The binder covered a largely helical surface toward the C-terminal end of its target, a CARD domain-containing protein from placental mammals (Eutheria). This surface mixed exposed hydrophobic side chains with several acidic ones and extended onto the loop that ended the chain.

Target sequence: TDKVLLEKRKLFIQAVNEGTINGLLDELLERKVLSREEMQIIIHQNPTDMKKARALIDSVVPKGHRACQICISYICDADAFLAEKIGLS

Starting nanobody (VHH) sequence: EVQLVESGGGVVQPGGSLRLSCAASGFTFSLALLYWYRQAAGIERELIASINVRGRQQYVDSVKGRFTISRDNSENTMYLQMNSLRAEDTGLYYCASRSTDEDGLPIGGKYWGQGTLVTVSS

A model of the two together, with the target as the first chain:
């Protein structure tokens, strides 16, 4: 949930790749966790993958347990190696 | 009771092939994330392949193009086709599973099989 995702923040930022960031942004938009405006801010105001990852996770965590569940579910489903590395699997 | 039973391990020459199977029971197989791990002597168990509930595959770089993971939800069985085997592929191969709910959230911990030994030697 939100506590679990917050605990993994540092490892997520360090380990995530561009493909998973983009897939996660698309999923969070589709599931209405992020607005199009929020997604545009994350993409355009954060020039590196590390900065995008930071902005993404810092946008999701305060939105509560459902938002964090969607994020965790996507990571475990779409990127097993990331999930393993950060202790979500 | 959750059970994962690996089979198909054995001794094979370099360049050879093996197909590993993982027969599963005691959980909803179609809602499980599935994994193959490998453990060589003196080394930590390593994730080498995974397959999600929709069949999307991932591989560690050292096995890409040589190994293929697959799942058969009608038979509750996962497979690992191993081609072009090398000496460094020698080790104990474990299947593992982690159940998800209908929203895709992982439930509980990972379940493990007992392992099947693969030996690649001349």
């Amino acid at each position: 949930t939100d506590k679990v995702l917050l605990e993994k923040r540092k490892l997520f930022i360090q380990a995530v790749n561009e493909g998973t960031i983009n897939g996660l942004l698309d999923e969070l938009l589709e599931r209405k966790v992020l607005s199009r405006e929020e997604m545009q801010i994350i993409i355009h105001q954060n020039p590196t993958d590390m900065k995008k990852a930071r902005a993404l996770i810092d946008s999701v965590v305060p939105k509560g347990h459902r938002a964090c569940q969607i994020c965790i579910s996507y990571i475990c489903d779409a990127d097993a190696f990331l999930a393993e590395k950060i202790g979500l699997s | 009771e959750v059970q994962l039973v690996e089979s198909g391990g054995g001794v094979v020459q370099p360049g050879g092939s093996l197909r590993l199977s993982c027969a599963a029971s005691g959980f909803t197989f179609s809602l499980a994330l599935l994994y193959w791990y490998r453990q060589a002597a003196g080394i930590e168990r390593e994730l080498i392949a995974s397959i999600n509930v929709r069949g999307r595959q991932q591989y560690v770089d050292s096995v890409k193009g040589r190994f293929t993971i697959s799942r058969d939800n009608s038979e509750n069985t996962m497979y690992l086709q191993m081609n072009s085997l090398r000496a460094e592929d020698t080790g104990l191969y474990y299947c593992a599973s982690r159940s998800t709910d209908e929203d895709g959230l992982p439930i509980g911990g990972k379940y493990w099989g007992q392992g099947t030994l693969v030996t690649v030697s001349s």

Residues were numbered sequentially along each chain, not by an antibody scheme. All structures and binding outcomes were computed predictions, and none was measured.

At the start, the binder's framework residues Tyr37, Leu47 and Val60 covered target Ala80, Phe81 and Glu84, and Leu33 of CDR1 rested on target Cys76. In CDR2, Asn52 and Arg54 held target Asp77, while Gln58 lay across target residues 79 to 81. CDR3 reached the target's helix around Ser73 and, through Arg98 and Lys110, its chain end. Each round altered the working design, meaning the best sequence up to that point.

## Round 1

In the R98V, G104D and P106M variant, predicted recognition of the target was poorer. Val98 lost arginine's hydrogen bond to the backbone of target Leu88 and its packing against Ser89. Asp104 lost glycine's backbone hydrogen bond to target Ser73, and Met106 lay against target His65 and Gln69 instead of Cys76. The cost could not be assigned to one replacement, and the starting sequence remained the working design.

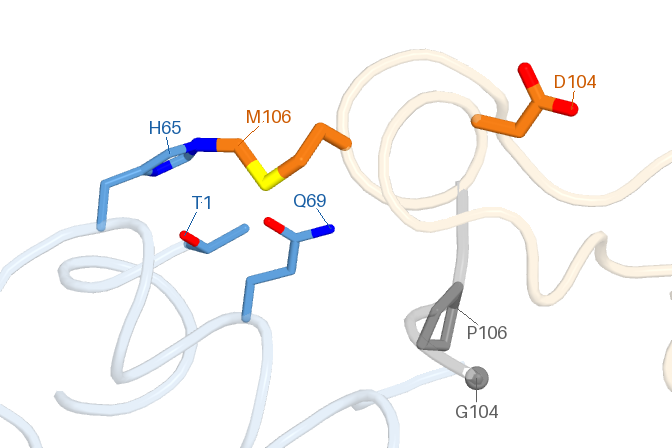
P106M and G104D near target His65 and Gln69, with the old binder overlaid on the new pose, old side chains in gray, new ones in orange and target residues in blue. Only one of the repeated predictions is pictured each time, with dashes for its possible hydrogen bonds; the discussion ignores those that don't recur across predictions.

## Round 2

Q58E appeared to have no real effect on predicted binding and was not kept. Like glutamine, glutamate packed against target Asp79 and Phe81 and hydrogen-bonded to the Ala80 backbone. It added a bond to the Asp79 backbone, but repulsion between the two acidic side chains may have offset that gain.

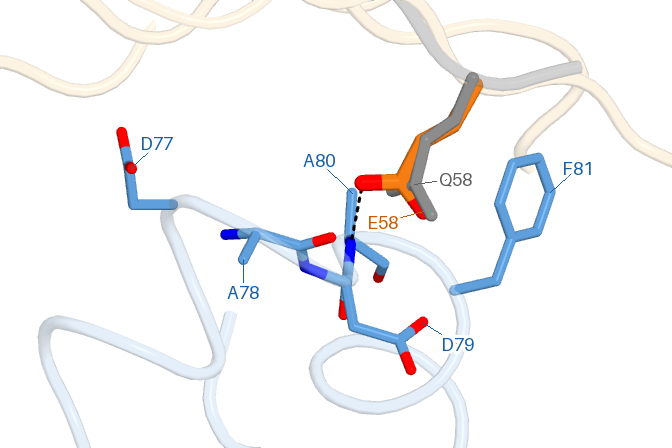
Q58E beside target Asp79, Ala80 and Phe81.

## Round 3

A32S, L33N and L105I together gave a complex that was probably looser, as modelled, and they were dropped. Binder position 32 had no steady contact in either form, and Ile105 added target Ser73 to leucine's contacts. Asn33, however, only grazed target Cys76, where leucine had packed, making the loss of nonpolar contact a plausible but unisolated cause.

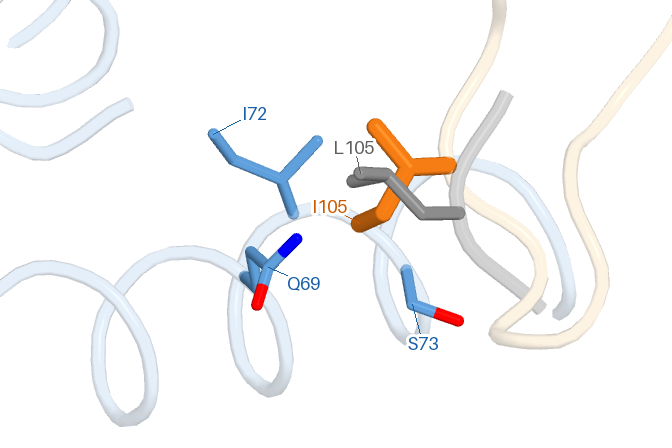
L105I against target Gln69, Ile72 and Ser73.

## Round 4

It seemed that G104Y left predicted affinity higher, and it entered the working design. The tyrosine made no lasting contact and gave up glycine's backbone bond to target Ser73, so any benefit was presumably indirect. Binder Leu33 gained packing against target Asp77, binder Arg56 bonded to the backbone of target Ala78, and binder Arg98 took over from Pro106 against target Cys76.

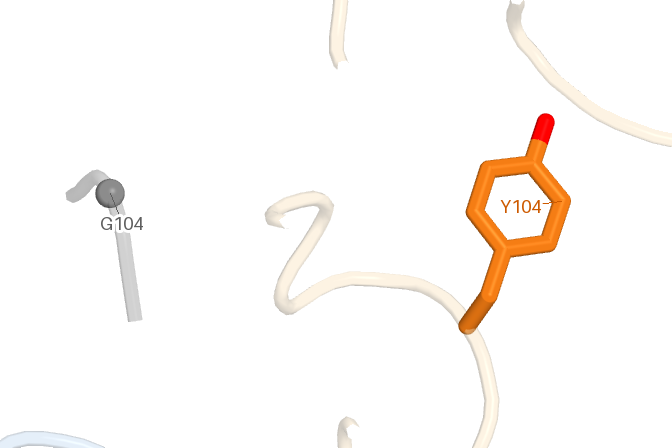
G104Y, with the old binder overlaid on the new pose and no target residue near enough to draw.

## Round 5

In the R56G variant, computed recognition of the target was poorer, so Arg56 stayed. Glycine could not supply the arginine's hydrogen bond to the backbone of target Ala78. Binder Gln58 took up that bond but released target Asp79, while binder Arg98 and Lys110 each lost a contact, suggesting a disturbance beyond CDR2.

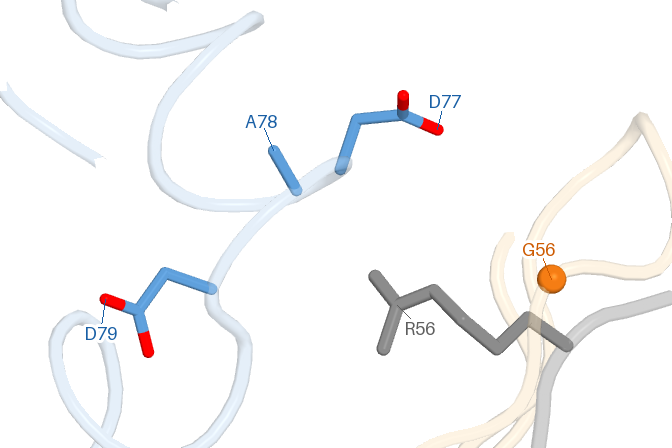
R56G beside target Asp77, Ala78 and Asp79.

## Round 6

R56V, E102D and K110T appeared to impair predicted binding severely and were rejected. Binder Glu102 had formed salt bridges with target Arg31 and Arg66, which the shorter aspartate did not maintain. Thr110 lost lysine's salt bridge to target Glu84 and hydrogen bond to Ser89, Val56 lost the bond to target Ala78, and the binder shifted. Removing several polar anchors at once probably accounted for the size of the decline.

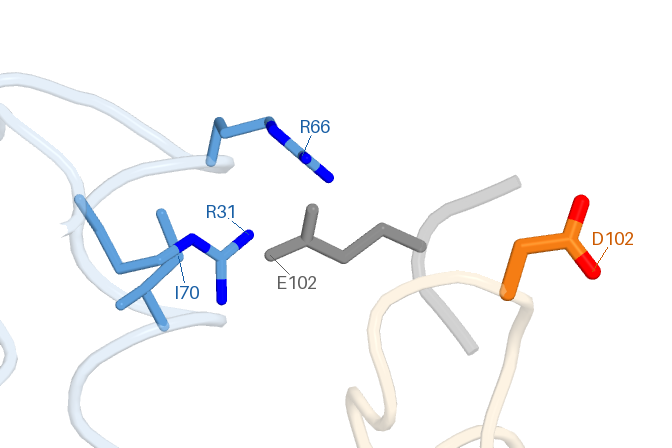
E102D near target Arg31, Arg66 and Ile70.

## Round 7

With R56I, the modelled complex was probably looser than the working design, which was retained. As with glycine, the bond from binder position 56 to target Ala78 disappeared, binder Gln58 switched its hydrogen bond from target Asp79 to Ala78, and binder Arg98 left target Cys76. Hydrophobic bulk apparently could not stand in for arginine in this design.

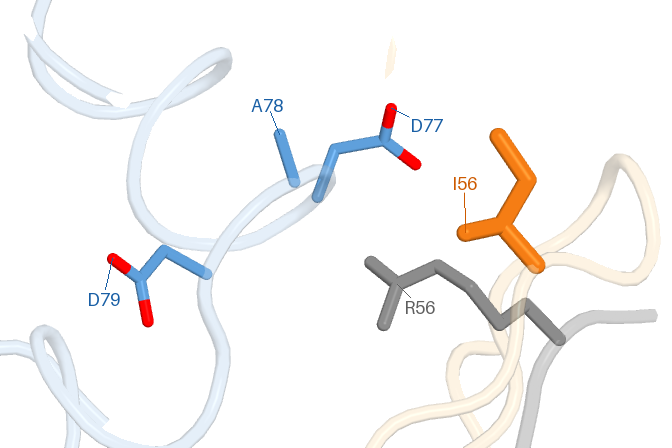
R56I beside target Asp77, Ala78 and Asp79.

## Round 8

It seemed that L33F left computed affinity far lower, and leucine was kept. Phenylalanine contacted the same target residues, Cys76 and Asp77, but the binder lost contacts elsewhere: Gln58 its bond to target Asp79, Arg98 its packing against target Cys76, and Glu102 its salt bridge to target Arg31. The larger, rigid ring may have fitted only at the expense of the surrounding interface.

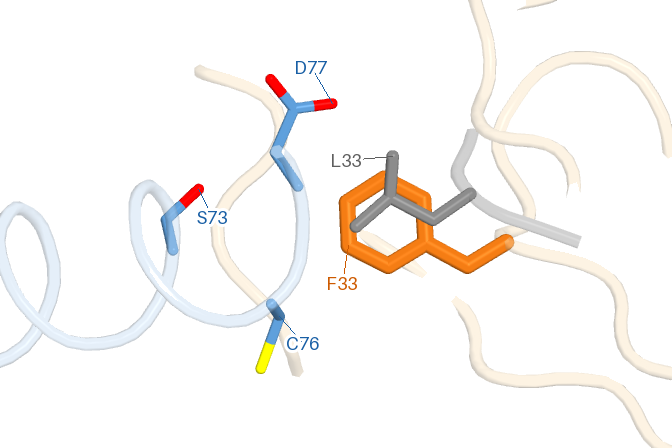
L33F near target Ser73, Cys76 and Asp77.

## Round 9

In the Q58W variant, predicted recognition was far poorer, and the replacement was discarded. Glutamine had packed against target Asp79 and Phe81 while hydrogen-bonding to Asp79 and the Ala80 backbone. The variant could not be placed reliably on the target, so its contacts were unknown, although an indole was plausibly too large for this site.

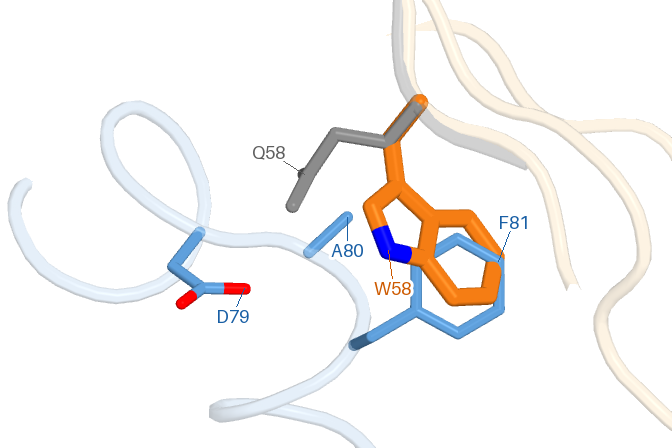
Q58W overlaid on the earlier design's pose, near target Asp79, Ala80 and Phe81.

## Round 10

Y35R, S50N and V53K appeared to impair modelled binding and were not adopted. All three original residues had only brushed the target. Arg35 now formed a salt bridge with target Glu84 and a hydrogen bond to Ser89, Asn50 packed against target Ala80, and Lys53 found no partner. Yet the binder shifted, and its Leu33, Gln58 and Arg98 each lost a contact, which may have outweighed the additions.

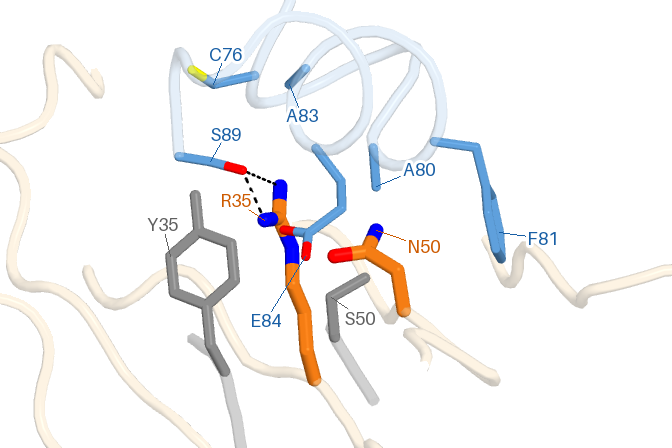
Y35R and S50N near target Ala80, Glu84 and Ser89.

## Round 11

With Q58F, P106Y and I107H, the predicted complex was probably far looser, and the working design stood. No reliable binding geometry emerged, leaving unknown the fate of binder Gln58's hydrogen bonds and of binder Ile107's contact with target Gln69. The resemblance to Q58W cast suspicion on an aromatic ring at position 58, though the other replacements could have contributed.

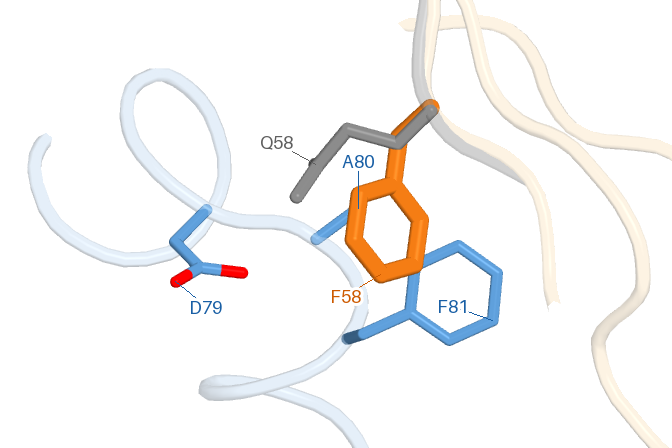
Q58F overlaid on the earlier design's pose, near target Asp79, Ala80 and Phe81.

## Round 12

It seemed that Q58K, E102K and P106A left predicted affinity lower, and none was kept. Lys58 still packed against target Phe81 but made none of glutamine's hydrogen bonds. Lys102 reversed the charge that had paired with target Arg31 and Arg66, abolishing those salt bridges. Ala106, like proline, only skimmed the target, so the polar losses offered the likelier explanation.

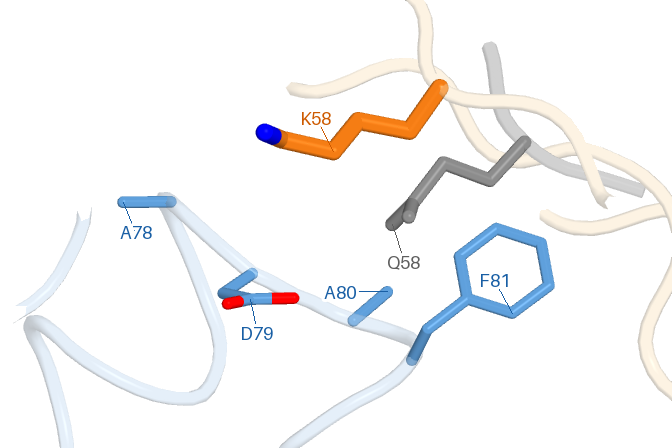
Q58K beside target Asp79, Ala80 and Phe81.

## Round 13

In the I107A variant, computed recognition of the target was intact. Isoleucine had packed against target Gln69 and bonded to it through its own backbone, whereas alanine made no persistent contact. That interaction apparently contributed little, but without a gain the working design kept Ile107.

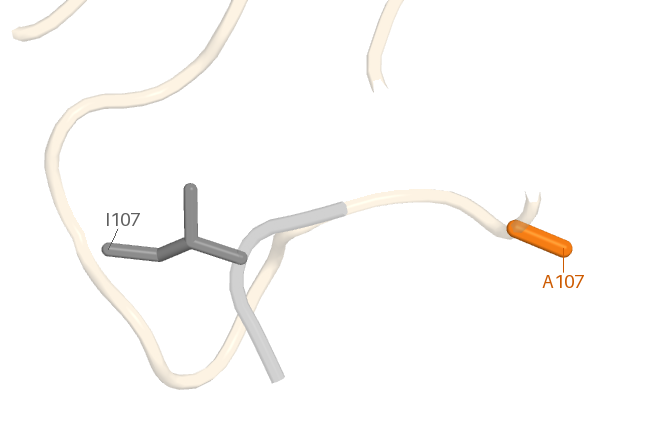
I107A, with the old binder overlaid on the new pose and no target residue near enough to draw.

## Round 14

L33N, P106L and I107V appeared to impair predicted binding and were set aside. Asn33 exchanged leucine's packing against target Cys76 and Asp77 for a hydrogen bond to Asp77. Leu106 made no steady contact where proline had lightly touched, and Val107 lost hold of target Gln69. Both variants containing L33N had now fared worse, although neither tested it alone.

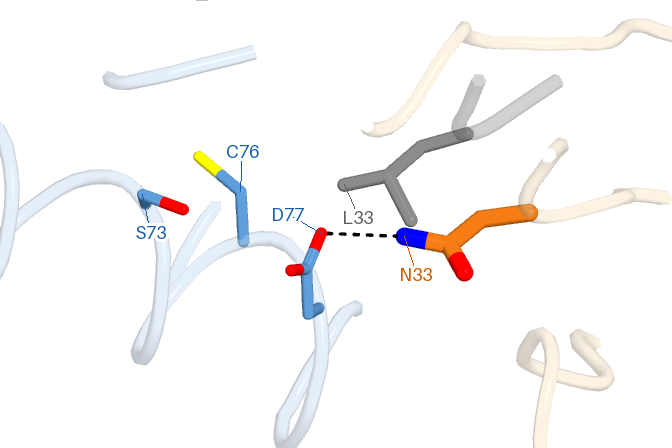
L33N near target Ser73, Cys76 and Asp77.

## Round 15

T100V, Y104G and P106L gave a modelled complex that was probably far tighter, and this variant became the working design. Where proline had grazed target His65 and Gln69, Leu106 packed against target Ile72, Ser73 and Cys76 and made backbone hydrogen bonds to Gln69 and Ser73. Unlike proline, leucine has a backbone NH to donate as well as a projecting hydrophobic side chain. Binder Asp103 and Leu105 also gained contacts with target Arg31 and Ile70, respectively, although the losses included binder Glu102's salt bridge to Arg31.

Val100, like threonine, had no steady target contact, and the restored Gly104 only brushed target Ser73. Because Leu106 had not engaged in the previous round, its effect presumably depended on the surrounding sequence, perhaps on glycine's flexibility. No replacement could be credited alone.

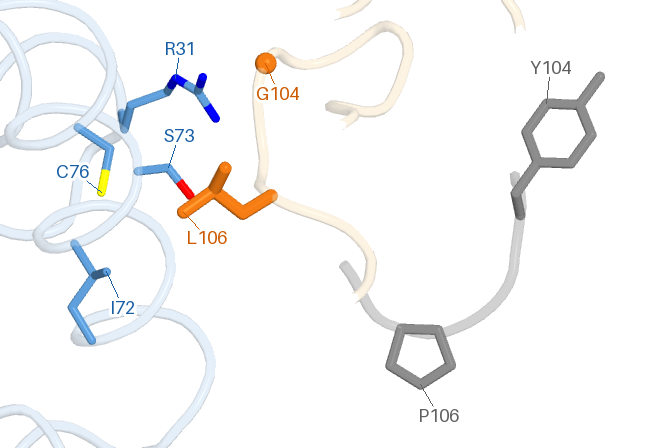
P106L and Y104G near target Arg31, Ile72, Ser73 and Cys76, with the old binder overlaid on the new pose.

## Round 16

It seemed that R56I left predicted affinity where it was, and arginine was retained. Isoleucine again lost the hydrogen bond to the backbone of target Ala78, but unlike in round 7, no other contacts changed. The rearranged CDR3 may have made the interface less dependent on binder position 56.

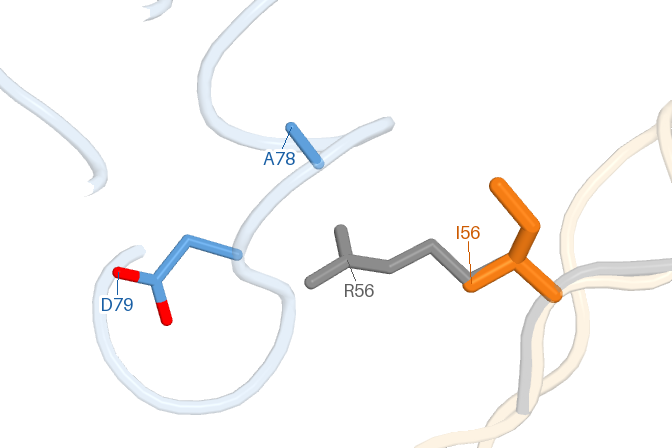
R56I beside target Ala78 and Asp79.

## Round 17

In the Y35L, R98S and L105R variant, predicted recognition was far poorer, and the set was rejected. Binder Leu105 had packed against target Gln69 and Ile70, whereas arginine brought a positive charge close to target Arg31 and Arg66, a likely source of repulsion. Ser98 lost the contacts with target Leu88 and Ser89, and binder Leu33 came away from target Cys76 and Asp77. Leu35, like tyrosine, scarcely reached target Ala80.

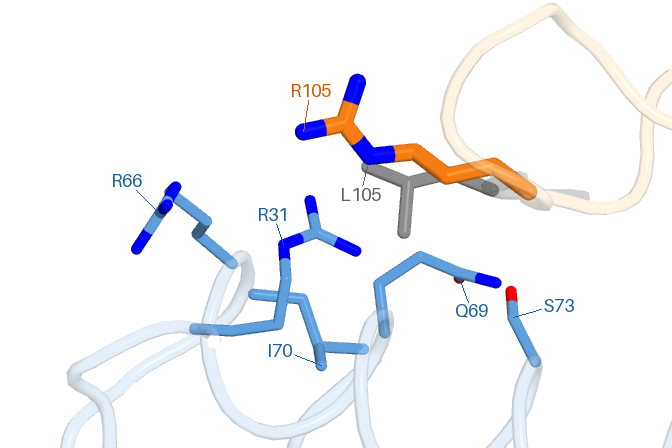
L105R near target Arg31, Arg66, Gln69 and Ile70.

## Round 18

R98Y appeared to have no appreciable effect on computed binding and was not carried forward. Tyrosine preserved the packing against target Ser89 but not the hydrogen bond to the Leu88 backbone, and binder Asn52 and Leu106 each lost a contact. The arginine's bond thus seemed dispensable, at least while a large side chain still met the target's chain end.

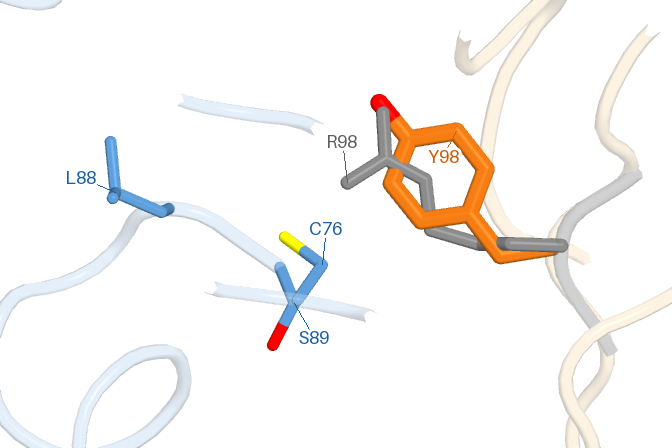
R98Y near target Cys76, Leu88 and Ser89.

## Round 19

With R56K, Q57P and I107L, predicted binding was probably indistinguishable from that of the working design, which stayed unchanged. Lys56 lost the bond to the backbone of target Ala78, and binder positions 57 and 107 had no steady contact before or after. This agreed with the tolerance seen in rounds 13 and 16.

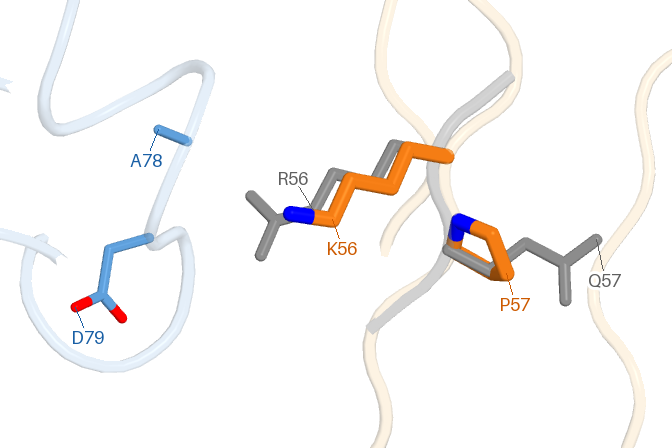
R56K and Q57P near target Ala78 and Asp79.

## The final design and the target's preferences

The best design overall came from round 15. It had a confidently modelled interface and was predicted to bind far better than the starting nanobody. Because position 104 had returned to glycine, it differed from the start only by T100V and P106L.

Final sequence: EVQLVESGGGVVQPGGSLRLSCAASGFTFSLALLYWYRQAAGIERELIASINVRGRQQYVDSVKGRFTISRDNSENTMYLQMNSLRAEDTGLYYCASRSVDEDGLLIGGKYWGQGTLVTVSS

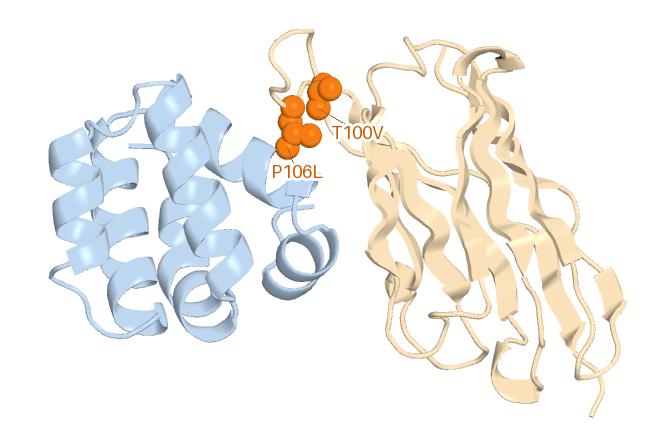
The final complex, with the target in pale blue, the binder in pale orange and the side chains introduced by T100V and P106L as orange spheres.

The predictions favored aliphatic side chains against the target's helix from Gln69 to Asp77, supplied by binder leucines at 33, 105 and 106, the last in a loop containing Val100 and Gly104. At binder position 58 they favored a slender hydrogen-bonding residue, glutamine or glutamate, able to reach the target backbone near Ala80. The best design also retained Asn52 and Arg54 against target Asp77, Tyr37 and Lys110 against target Glu84, and Leu47 and Val60 over target Phe81, although none of these was tested alone.

Binder position 107 was permissive, position 98 accepted tyrosine, and position 56 tolerated the loss of arginine only after CDR3 had been rearranged. The predictions disfavored aromatic bulk at binder positions 33 and 58. On the less direct evidence of combined replacements, they also disfavored asparagine at 33, short side chains at 98 and 110, and positive charge at 102 or 105, near target Arg31 and Arg66.